# A nanobody against an actinomycete ester cyclase

The target is an ester cyclase from Actinomycetes, possibly a single domain of a larger protein. Every structure and outcome described here is a computational prediction, untested by experiment.

Target sequence: MTGVHDDLQVFGATDDERRIVETLYRAIGGELDLLDEVLAPDWEDIPSVPGQPSGPEGLKPHIEDFHACFADARVVLHDVVAASGRVAVRGELTGTHRGEFLGVSPTGRPSSIRIHEFHQIENGRIVRSWHLEDLHGWVRLMRA

Starting nanobody sequence: EVQLVESGGGLVQAGGSLRLSCVASGIPLFRYGKAWYRQPPGNERDWVATITVSSTYYADSVKGRFTVSRDNAKNTLYLQMNSLEPEDTATYYCWDPGRIIWGQGTLVTVSS

Residues are numbered sequentially along each chain, not by an antibody numbering scheme.

The starting nanobody gathers around a target loop running from Pro47 to Pro53. Its Ala35, Trp47, Thr50 and Trp95 surround the target's Pro50, with Thr50 hydrogen bonding to that proline's backbone, while its Tyr57 lies against the target's Gly51 and Pro53. From CDR2, Val53 and Ser54 meet Asp65 on a target helix, the serine through a hydrogen bond. From CDR1, Phe30 reaches Leu102 in another target loop.

All mutations are in the nanobody. Each variant is built from and compared with the parent, the best design up to that point.

## 1. Val53→Leu

Val53→Leu is predicted to strengthen binding, and this variant becomes the parent. Both side chains rest against the target's Asp65, but leucine reaches farther and may fit the helix surface better. The nanobody's Arg31 also gains a salt bridge to the target's Glu133, so the benefit need not be wholly local.

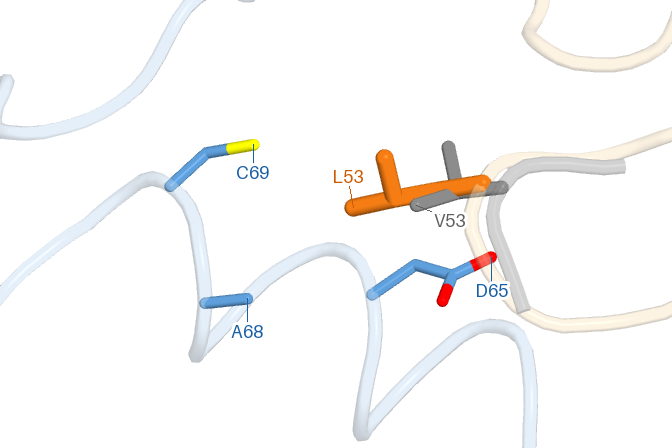
Val53→Leu near the target's Asp65, Ala68 and Cys69, with the old side chain gray, the new one orange and target residues blue. Only one of the repeated predictions is pictured each time, with dashes for its possible hydrogen bonds; only those that persist from model to model count as bonds in the text.

## 2. Arg31→Lys, Tyr32→Arg, Leu53→Ala

With Arg31→Lys, Tyr32→Arg and Leu53→Ala, predicted affinity decreases, and the parent stays. Lys31 keeps the charge but loses the salt bridge to the target's Glu133, only grazing His131 and Leu135. Arg32 trades tyrosine's packing against the target's Val49 and His62 for a hydrogen bond to His62. Ala53 still meets the target's Asp65 and adds a backbone hydrogen bond. The new polar contacts apparently fail to repay what is lost, though no single mutation can be blamed.

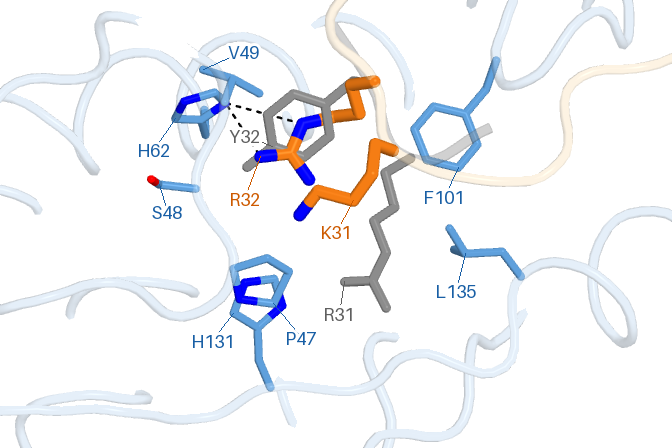
Arg31→Lys and Tyr32→Arg with the target's Val49, His62, His131 and Leu135.

## 3. Pro97→Tyr

Pro97→Tyr leaves predicted affinity essentially unchanged and is not adopted. The CDR3 proline has no lasting target contact, whereas tyrosine reaches the target's Pro47. Aromatic rings often pair well with proline, but this added contact brings no evident benefit.

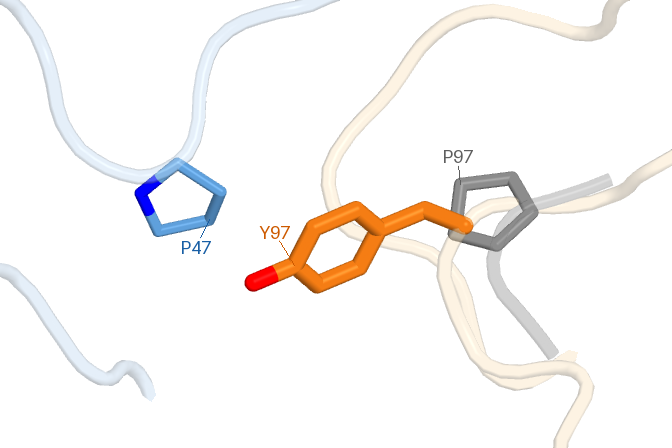
Pro97→Tyr beside the target's Pro47.

## 4. Leu29→Ala, Gly33→Ser, Leu53→Ile

Combining Leu29→Ala, Gly33→Ser and Leu53→Ile gives a predicted loss, so the parent is retained. Ser33 sits more firmly against the target's Val49 than glycine does, and Ile53 adds the target's Phe101 to its Asp65 contact. However, Ala29 gives up leucine's contact with the target's His136. Although the nanobody's Phe30 gains Val139, its Pro28 leaves Leu102, its Tyr57 leaves Gln52, and its Arg31 salt bridge breaks. These scattered losses may outweigh the gains.

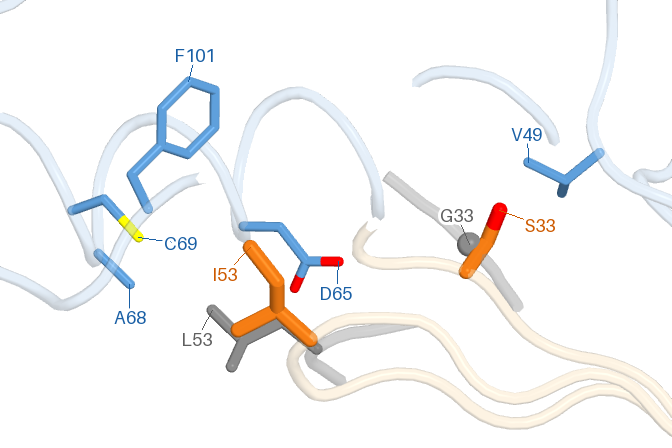
Leu53→Ile and Gly33→Ser with the target's Val49, Asp65 and Phe101.

## 5. Tyr57→His

Tyr57→His produces a large predicted loss and is discarded. Tyrosine spans the target's Val49, Gly51, Gln52 and Pro53, while histidine only brushes Gly51 and Pro53. A glycine leaves its backbone exposed to a flat partner, and the smaller, more polar imidazole probably covers too little of this surface.

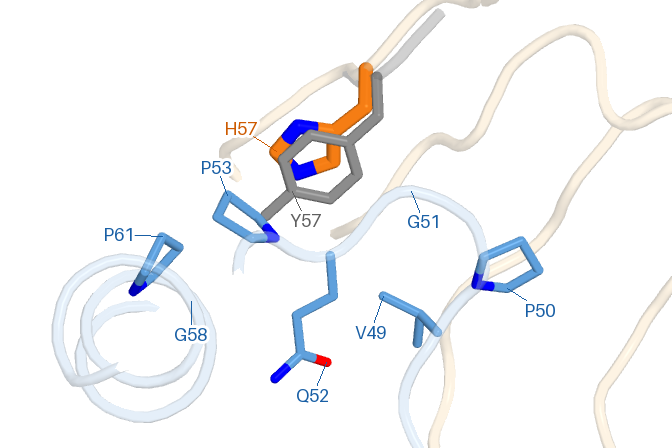
Tyr57→His against the target loop from Val49 to Pro53.

## 6. Phe30→Ala, Pro97→Tyr, Gly98→Val

Together, Phe30→Ala, Pro97→Tyr and Gly98→Val increase predicted affinity, and all pass into the new parent. The nanobody shifts on the target. Ala30 gives up phenylalanine's contact with the target's Leu102 and lightly meets Glu100 and Gly103. Where the old CDR3 residues had no stable partners, Tyr97 now lies against the target's Val49 and Pro50, and Val98 skims Leu102 and Leu135.

The nanobody's Tyr57 gains the target's His62, while its Pro28 loses Leu102, its Thr50 loses Val49, and its Arg31 salt bridge disappears. Since Pro97→Tyr alone is neutral, the gain seems to need at least one companion mutation, perhaps to reseat the nanobody.

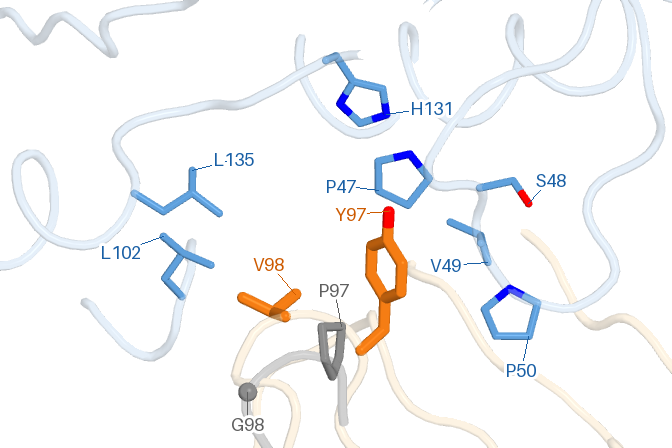
Pro97→Tyr and Gly98→Val with the target's Val49, Pro50, Leu102 and Leu135.

## 7. Tyr32→Ser, Ser55→Arg

The modelled interaction is about as strong with Tyr32→Ser and Ser55→Arg as without them, and the parent stands. Ser32 loses tyrosine's contact with the target's Phe101, while Arg55 settles against the target's Pro61, which serine hardly reaches. The effects may cancel, or both may be small.

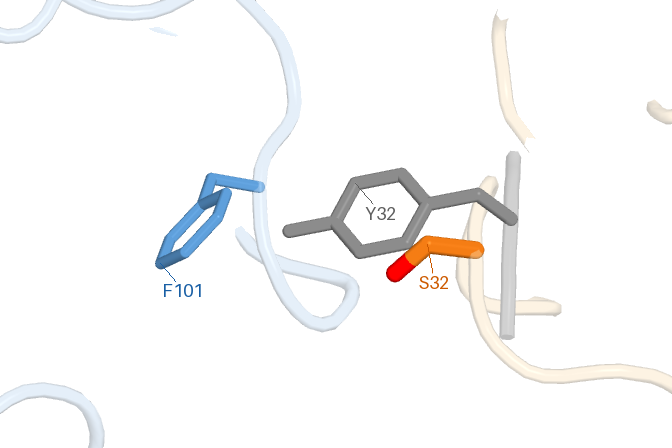
Tyr32→Ser near the target's Phe101.

## 8. Tyr57→His

Made in the present parent, Tyr57→His is predicted to bind far more weakly and is dropped. Here the tyrosine covers the target's His62 as well as Val49, Gly51, Gln52 and Pro53. The variant cannot be placed reliably on the target, so histidine's contacts are unknown, but the result agrees with variant 5.

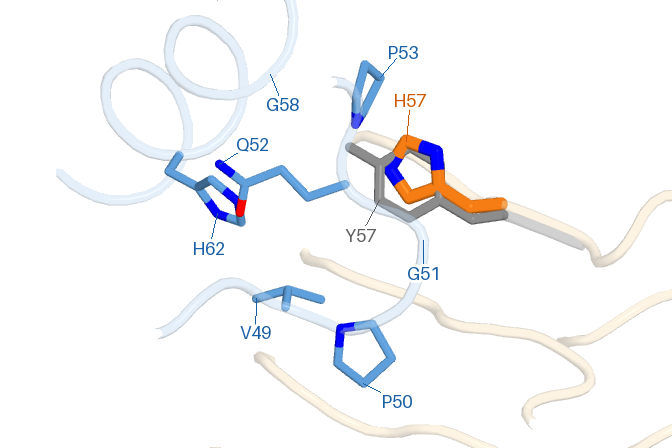
Tyr57→His with the target's Val49 to Pro53 loop and His62.

## 9. Leu53→Val, Ser55→Phe

Predicted affinity falls sharply with Leu53→Val and Ser55→Phe, and neither is kept. Val53 still touches the target's Asp65, and Phe55 makes fuller contact with Pro61 than serine does. The nanobody's Thr52 gains a hydrogen bond to the target's Asp65, while its Tyr57 loses His62. These contacts do not explain so large a drop. Undoing variant 1 plausibly contributes, but the phenylalanine may too.

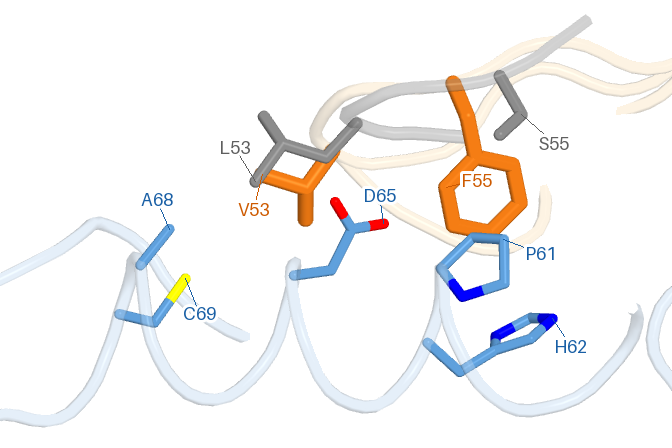
Leu53→Val and Ser55→Phe along the target's Pro61, His62 and Asp65.

## 10. Thr50→Met, Leu53→His, Ser54→Ile

Thr50→Met, Leu53→His and Ser54→Ile are predicted to weaken binding greatly, leaving the parent in place. No dependable pose emerges, so only the old contacts can be described. Methionine and isoleucine lack the hydroxyls suited to hydrogen bonding with the target's Pro50 backbone and Asp65, and histidine replaces the leucine lying against Asp65. Any of these changes could unsettle CDR2.

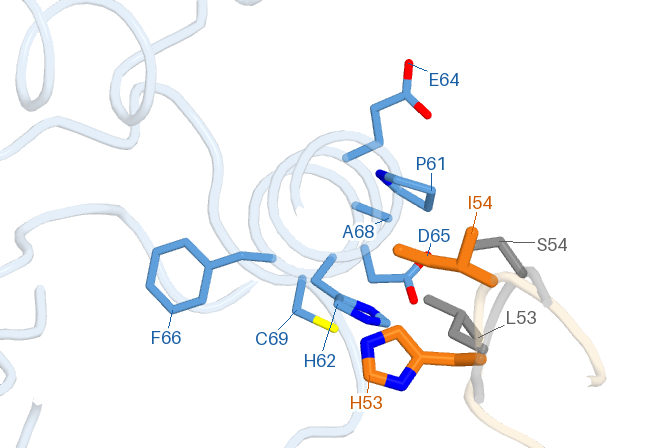
Leu53→His and Ser54→Ile, laid onto the parent's pose, near the target's Pro61, Asp65 and Cys69.

## 11. Arg31→Gly, Tyr32→Asn

Arg31→Gly with Tyr32→Asn makes no clear difference to predicted binding and is not carried forward. Arginine's contact with the target's Glu100 fades to a light touch, and Asn32 leaves the target's Phe101 to graze Leu102 and Gly103. Both large side chains appear dispensable in this pose.

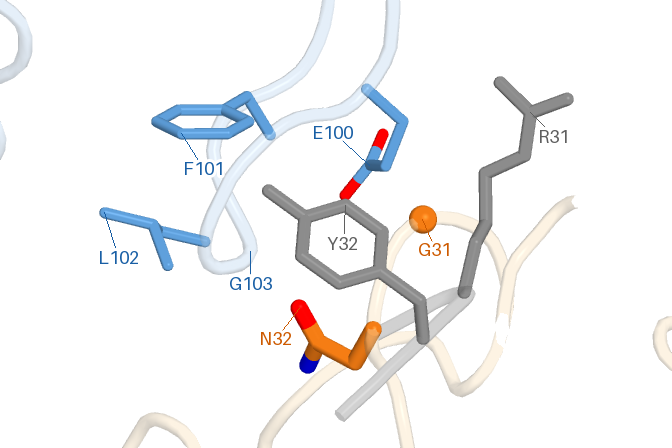
Arg31→Gly and Tyr32→Asn beside the target loop from Glu100 to Gly103.

## 12. Tyr57→Lys

With Tyr57→Lys, the modelled interaction gets much weaker, and tyrosine stays. Of the broad patch from the target's Val49 to Pro53 and His62, lysine retains only a faint contact with Gly51. The nanobody's Tyr32 picks up the target's Asp65 without rescuing the variant. Together with the histidine results, this suggests a need for a broad ring that a flexible, charged chain cannot meet.

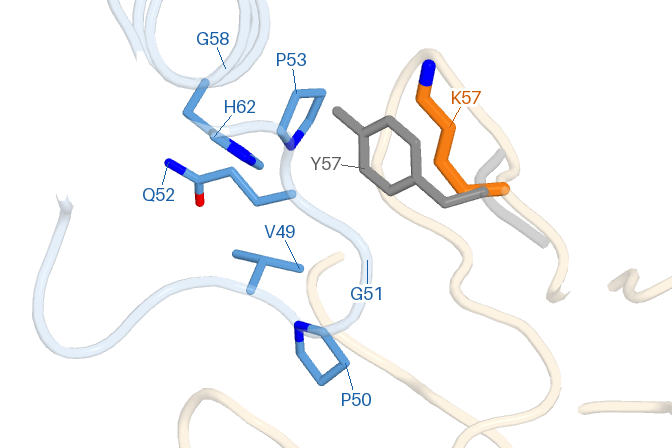
Tyr57→Lys with the target's Val49, Gly51, Pro53 and His62.

## 13. Pro28→Ser, Arg31→Gly, Ser55→Arg

Predicted affinity holds level with Pro28→Ser, Arg31→Gly and Ser55→Arg, so the parent is unchanged. Ser28 exchanges a slight contact with the target's Gly103 for a hydrogen bond to Glu100, which Gly31 no longer reaches. Arg55 lies against the target's Pro61 and forms a salt bridge with Glu64. The nanobody's Thr50 regains Val49, and its Tyr57 loses His62. Surface polar bonds compete with water, which may explain their small return.

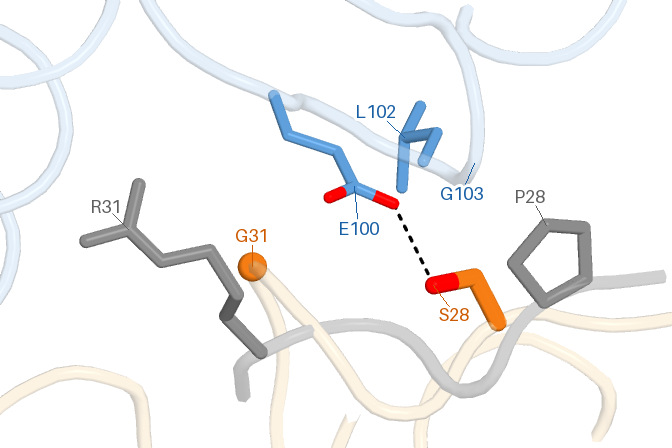
Pro28→Ser and Arg31→Gly near the target's Glu100, Leu102 and Gly103.

## 14. Tyr32→Ser, Gly33→Tyr, Ser55→Arg

The variant with Tyr32→Ser, Gly33→Tyr and Ser55→Arg is predicted to bind more tightly and becomes the parent. Ser32 again loses the target's Phe101, and Arg55 again meets Pro61. That pair is neutral in variant 7, made from the same parent, which points to Gly33→Tyr as the decisive addition.

Where glycine has no stable contact, Tyr33 fits against the target's Val49, His62 and Asp65 and hydrogen bonds to the latter two. It bridges loop and helix, taking over Val49 and His62 from the nanobody's Tyr57.

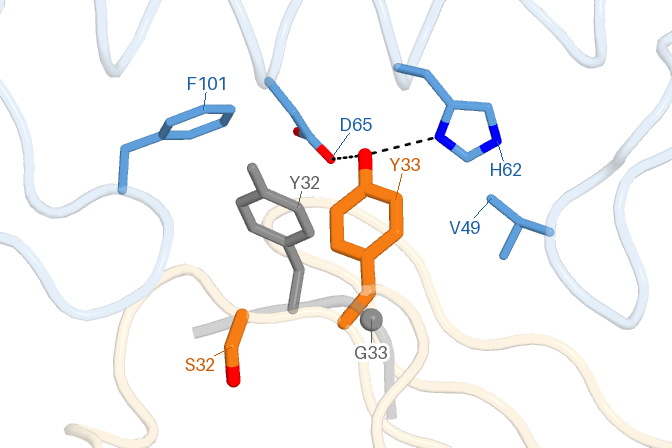
Gly33→Tyr and Tyr32→Ser with the target's Val49, His62, Asp65 and Phe101.

## 15. Arg31→Leu, Leu53→Lys, Tyr97→Asn

Arg31→Leu, Leu53→Lys and Tyr97→Asn bring a predicted loss and are set aside. Leu31 only skims the target's Leu102, where arginine meets Cys69 and Glu100. Lys53 lies along the target's Asp65 and Cys69 without forming a salt bridge, and Asn97 loses Val49 and Pro50.

The pose shifts. The nanobody's Tyr33 gains the target's Pro50 but loses His62 and its hydrogen bonds, while its Tyr57 regains Val49. Reduced aromatic cover is a plausible cause, though the mutations cannot be separated.

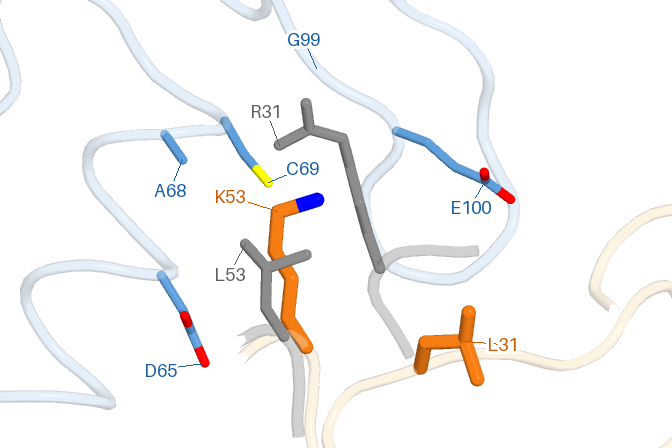
Leu53→Lys and Arg31→Leu near the target's Asp65, Cys69 and Glu100.

## 16. Thr50→Ile, Arg55→Glu, Arg99→Met

A large predicted loss follows Thr50→Ile, Arg55→Glu and Arg99→Met, and the parent remains. Ile50 touches the target's Val49 and Pro50 but cannot make threonine's hydrogen bond to the Pro50 backbone. Glu55 keeps the Pro61 contact while bringing negative charge near the target's acidic helix. Met99 trades a faint contact with the target's Leu102 for His136.

CDR1 gains backbone hydrogen bonds to the target's Leu102, Gly103 and Arg143. Yet the nanobody's Trp95 leaves Pro50, its Tyr97 leaves Val49, and its Tyr33 loses the bond to Asp65. Gains at the rim seem unable to offset a loosened center.

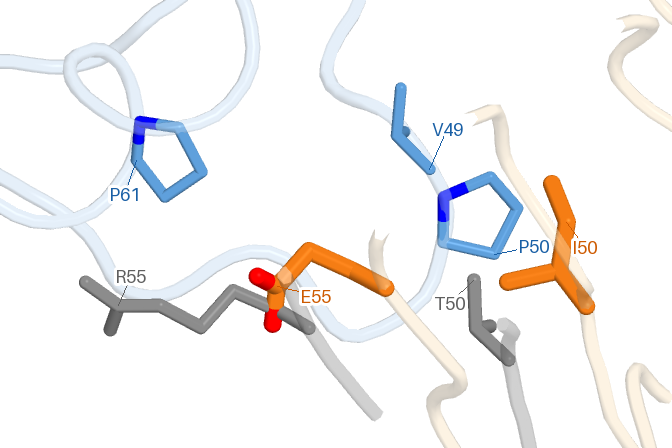
Thr50→Ile and Arg55→Glu with the target's Val49, Pro50 and Pro61.

## 17. Tyr33→Val

Tyr33→Val has little effect on predicted affinity and is not adopted. Valine keeps the contact with the target's Val49 but gives up His62 and Asp65, hydrogen bonds included. The nanobody's Tyr57 returns to Val49, and its Ser54 loses a backbone hydrogen bond to Asp65. This qualifies variant 14: filling the space beside the target's Val49 may matter more than tyrosine's polar bonds.

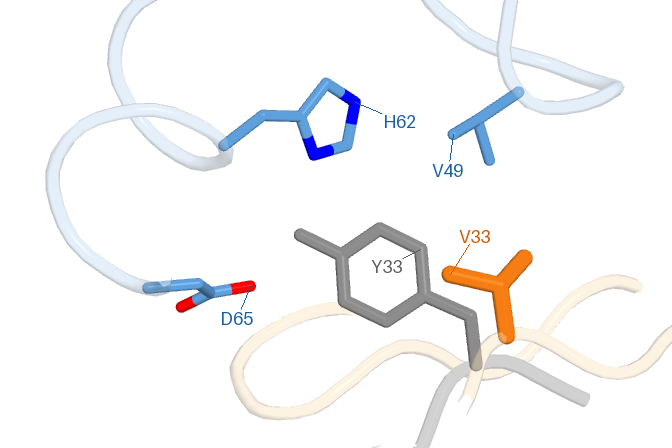
Tyr33→Val with the target's Val49, His62 and Asp65.

## 18. Arg31→Gly, Lys34→Met

With Arg31→Gly and Lys34→Met, the modelled interaction gets stronger, and both are kept. Gly31 gives up arginine's contacts with the target's Cys69 and Glu100 and forms a main-chain hydrogen bond with the backbone of Leu102. Neither residue at position 34 has a lasting target contact, so any effect there is probably indirect.

The nanobody's Ala30 gains the target's Glu100, its Tyr97 gains Ser48 and its Val98 gains Leu135, while its Ser54 loses a backbone hydrogen bond to Asp65. Glycine may let CDR1 approach more closely, but variants 11 and 13 carry it without benefit, so it cannot take sole credit.

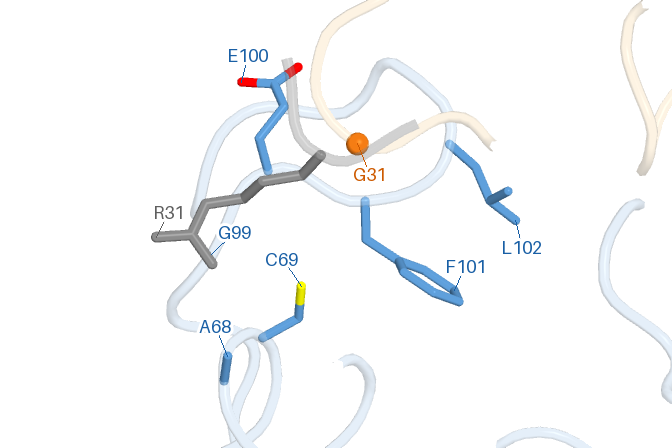
Arg31→Gly near the target's Cys69, Glu100 and Leu102.

## The resulting design

Variant 18 is the best design overall, with a confidently modelled interface and a large predicted gain over the start. It carries Phe30→Ala, Arg31→Gly, Tyr32→Ser, Gly33→Tyr, Lys34→Met, Val53→Leu, Ser55→Arg, Pro97→Tyr and Gly98→Val.

Final nanobody sequence: EVQLVESGGGLVQAGGSLRLSCVASGIPLAGSYMAWYRQPPGNERDWVATITLSRTYYADSVKGRFTVSRDNAKNTLYLQMNSLEPEDTATYYCWDYVRIIWGQGTLVTVSS

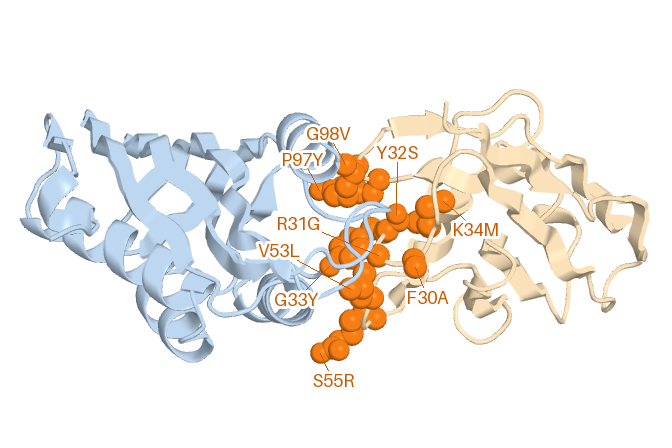
The final complex, with the target pale blue, the nanobody pale orange and side chains that differ from the start as orange spheres.

## What this target wants from a binder

The predictions favor aromatic cover over the target's Ser48 to Gly51 stretch, supplied by the nanobody's Trp47, Tyr57, Trp95 and Tyr97, with Thr50 hydrogen bonding to the Pro50 backbone. Tyr57 has the clearest support, although it is tested only in earlier parents, where it covers more of the loop. At nanobody position 33, tyrosine or valine serves to fill the space beside the target's Val49.

Against the helix at the target's Asp65, the predictions favor leucine at position 53 and retain a hydrogen-bonding serine at 54, with arginine tolerated at 55. Toward the target's Glu100 to Gly103 loop, small residues at 30 and 31 suffice, allowing a backbone hydrogen bond, while Val98 meets the target's hydrophobic Leu102 and Leu135.

The predictions argue against histidine or lysine at nanobody position 57. Less certainly, because these changes occur only in combinations, they disfavor removing the hydroxyl at 50 or 54, and placing phenylalanine or glutamate at 55. Extra polar bonds at the rim are no dependable route to higher predicted affinity, especially when packing around the target's Val49 and Pro50 is lost.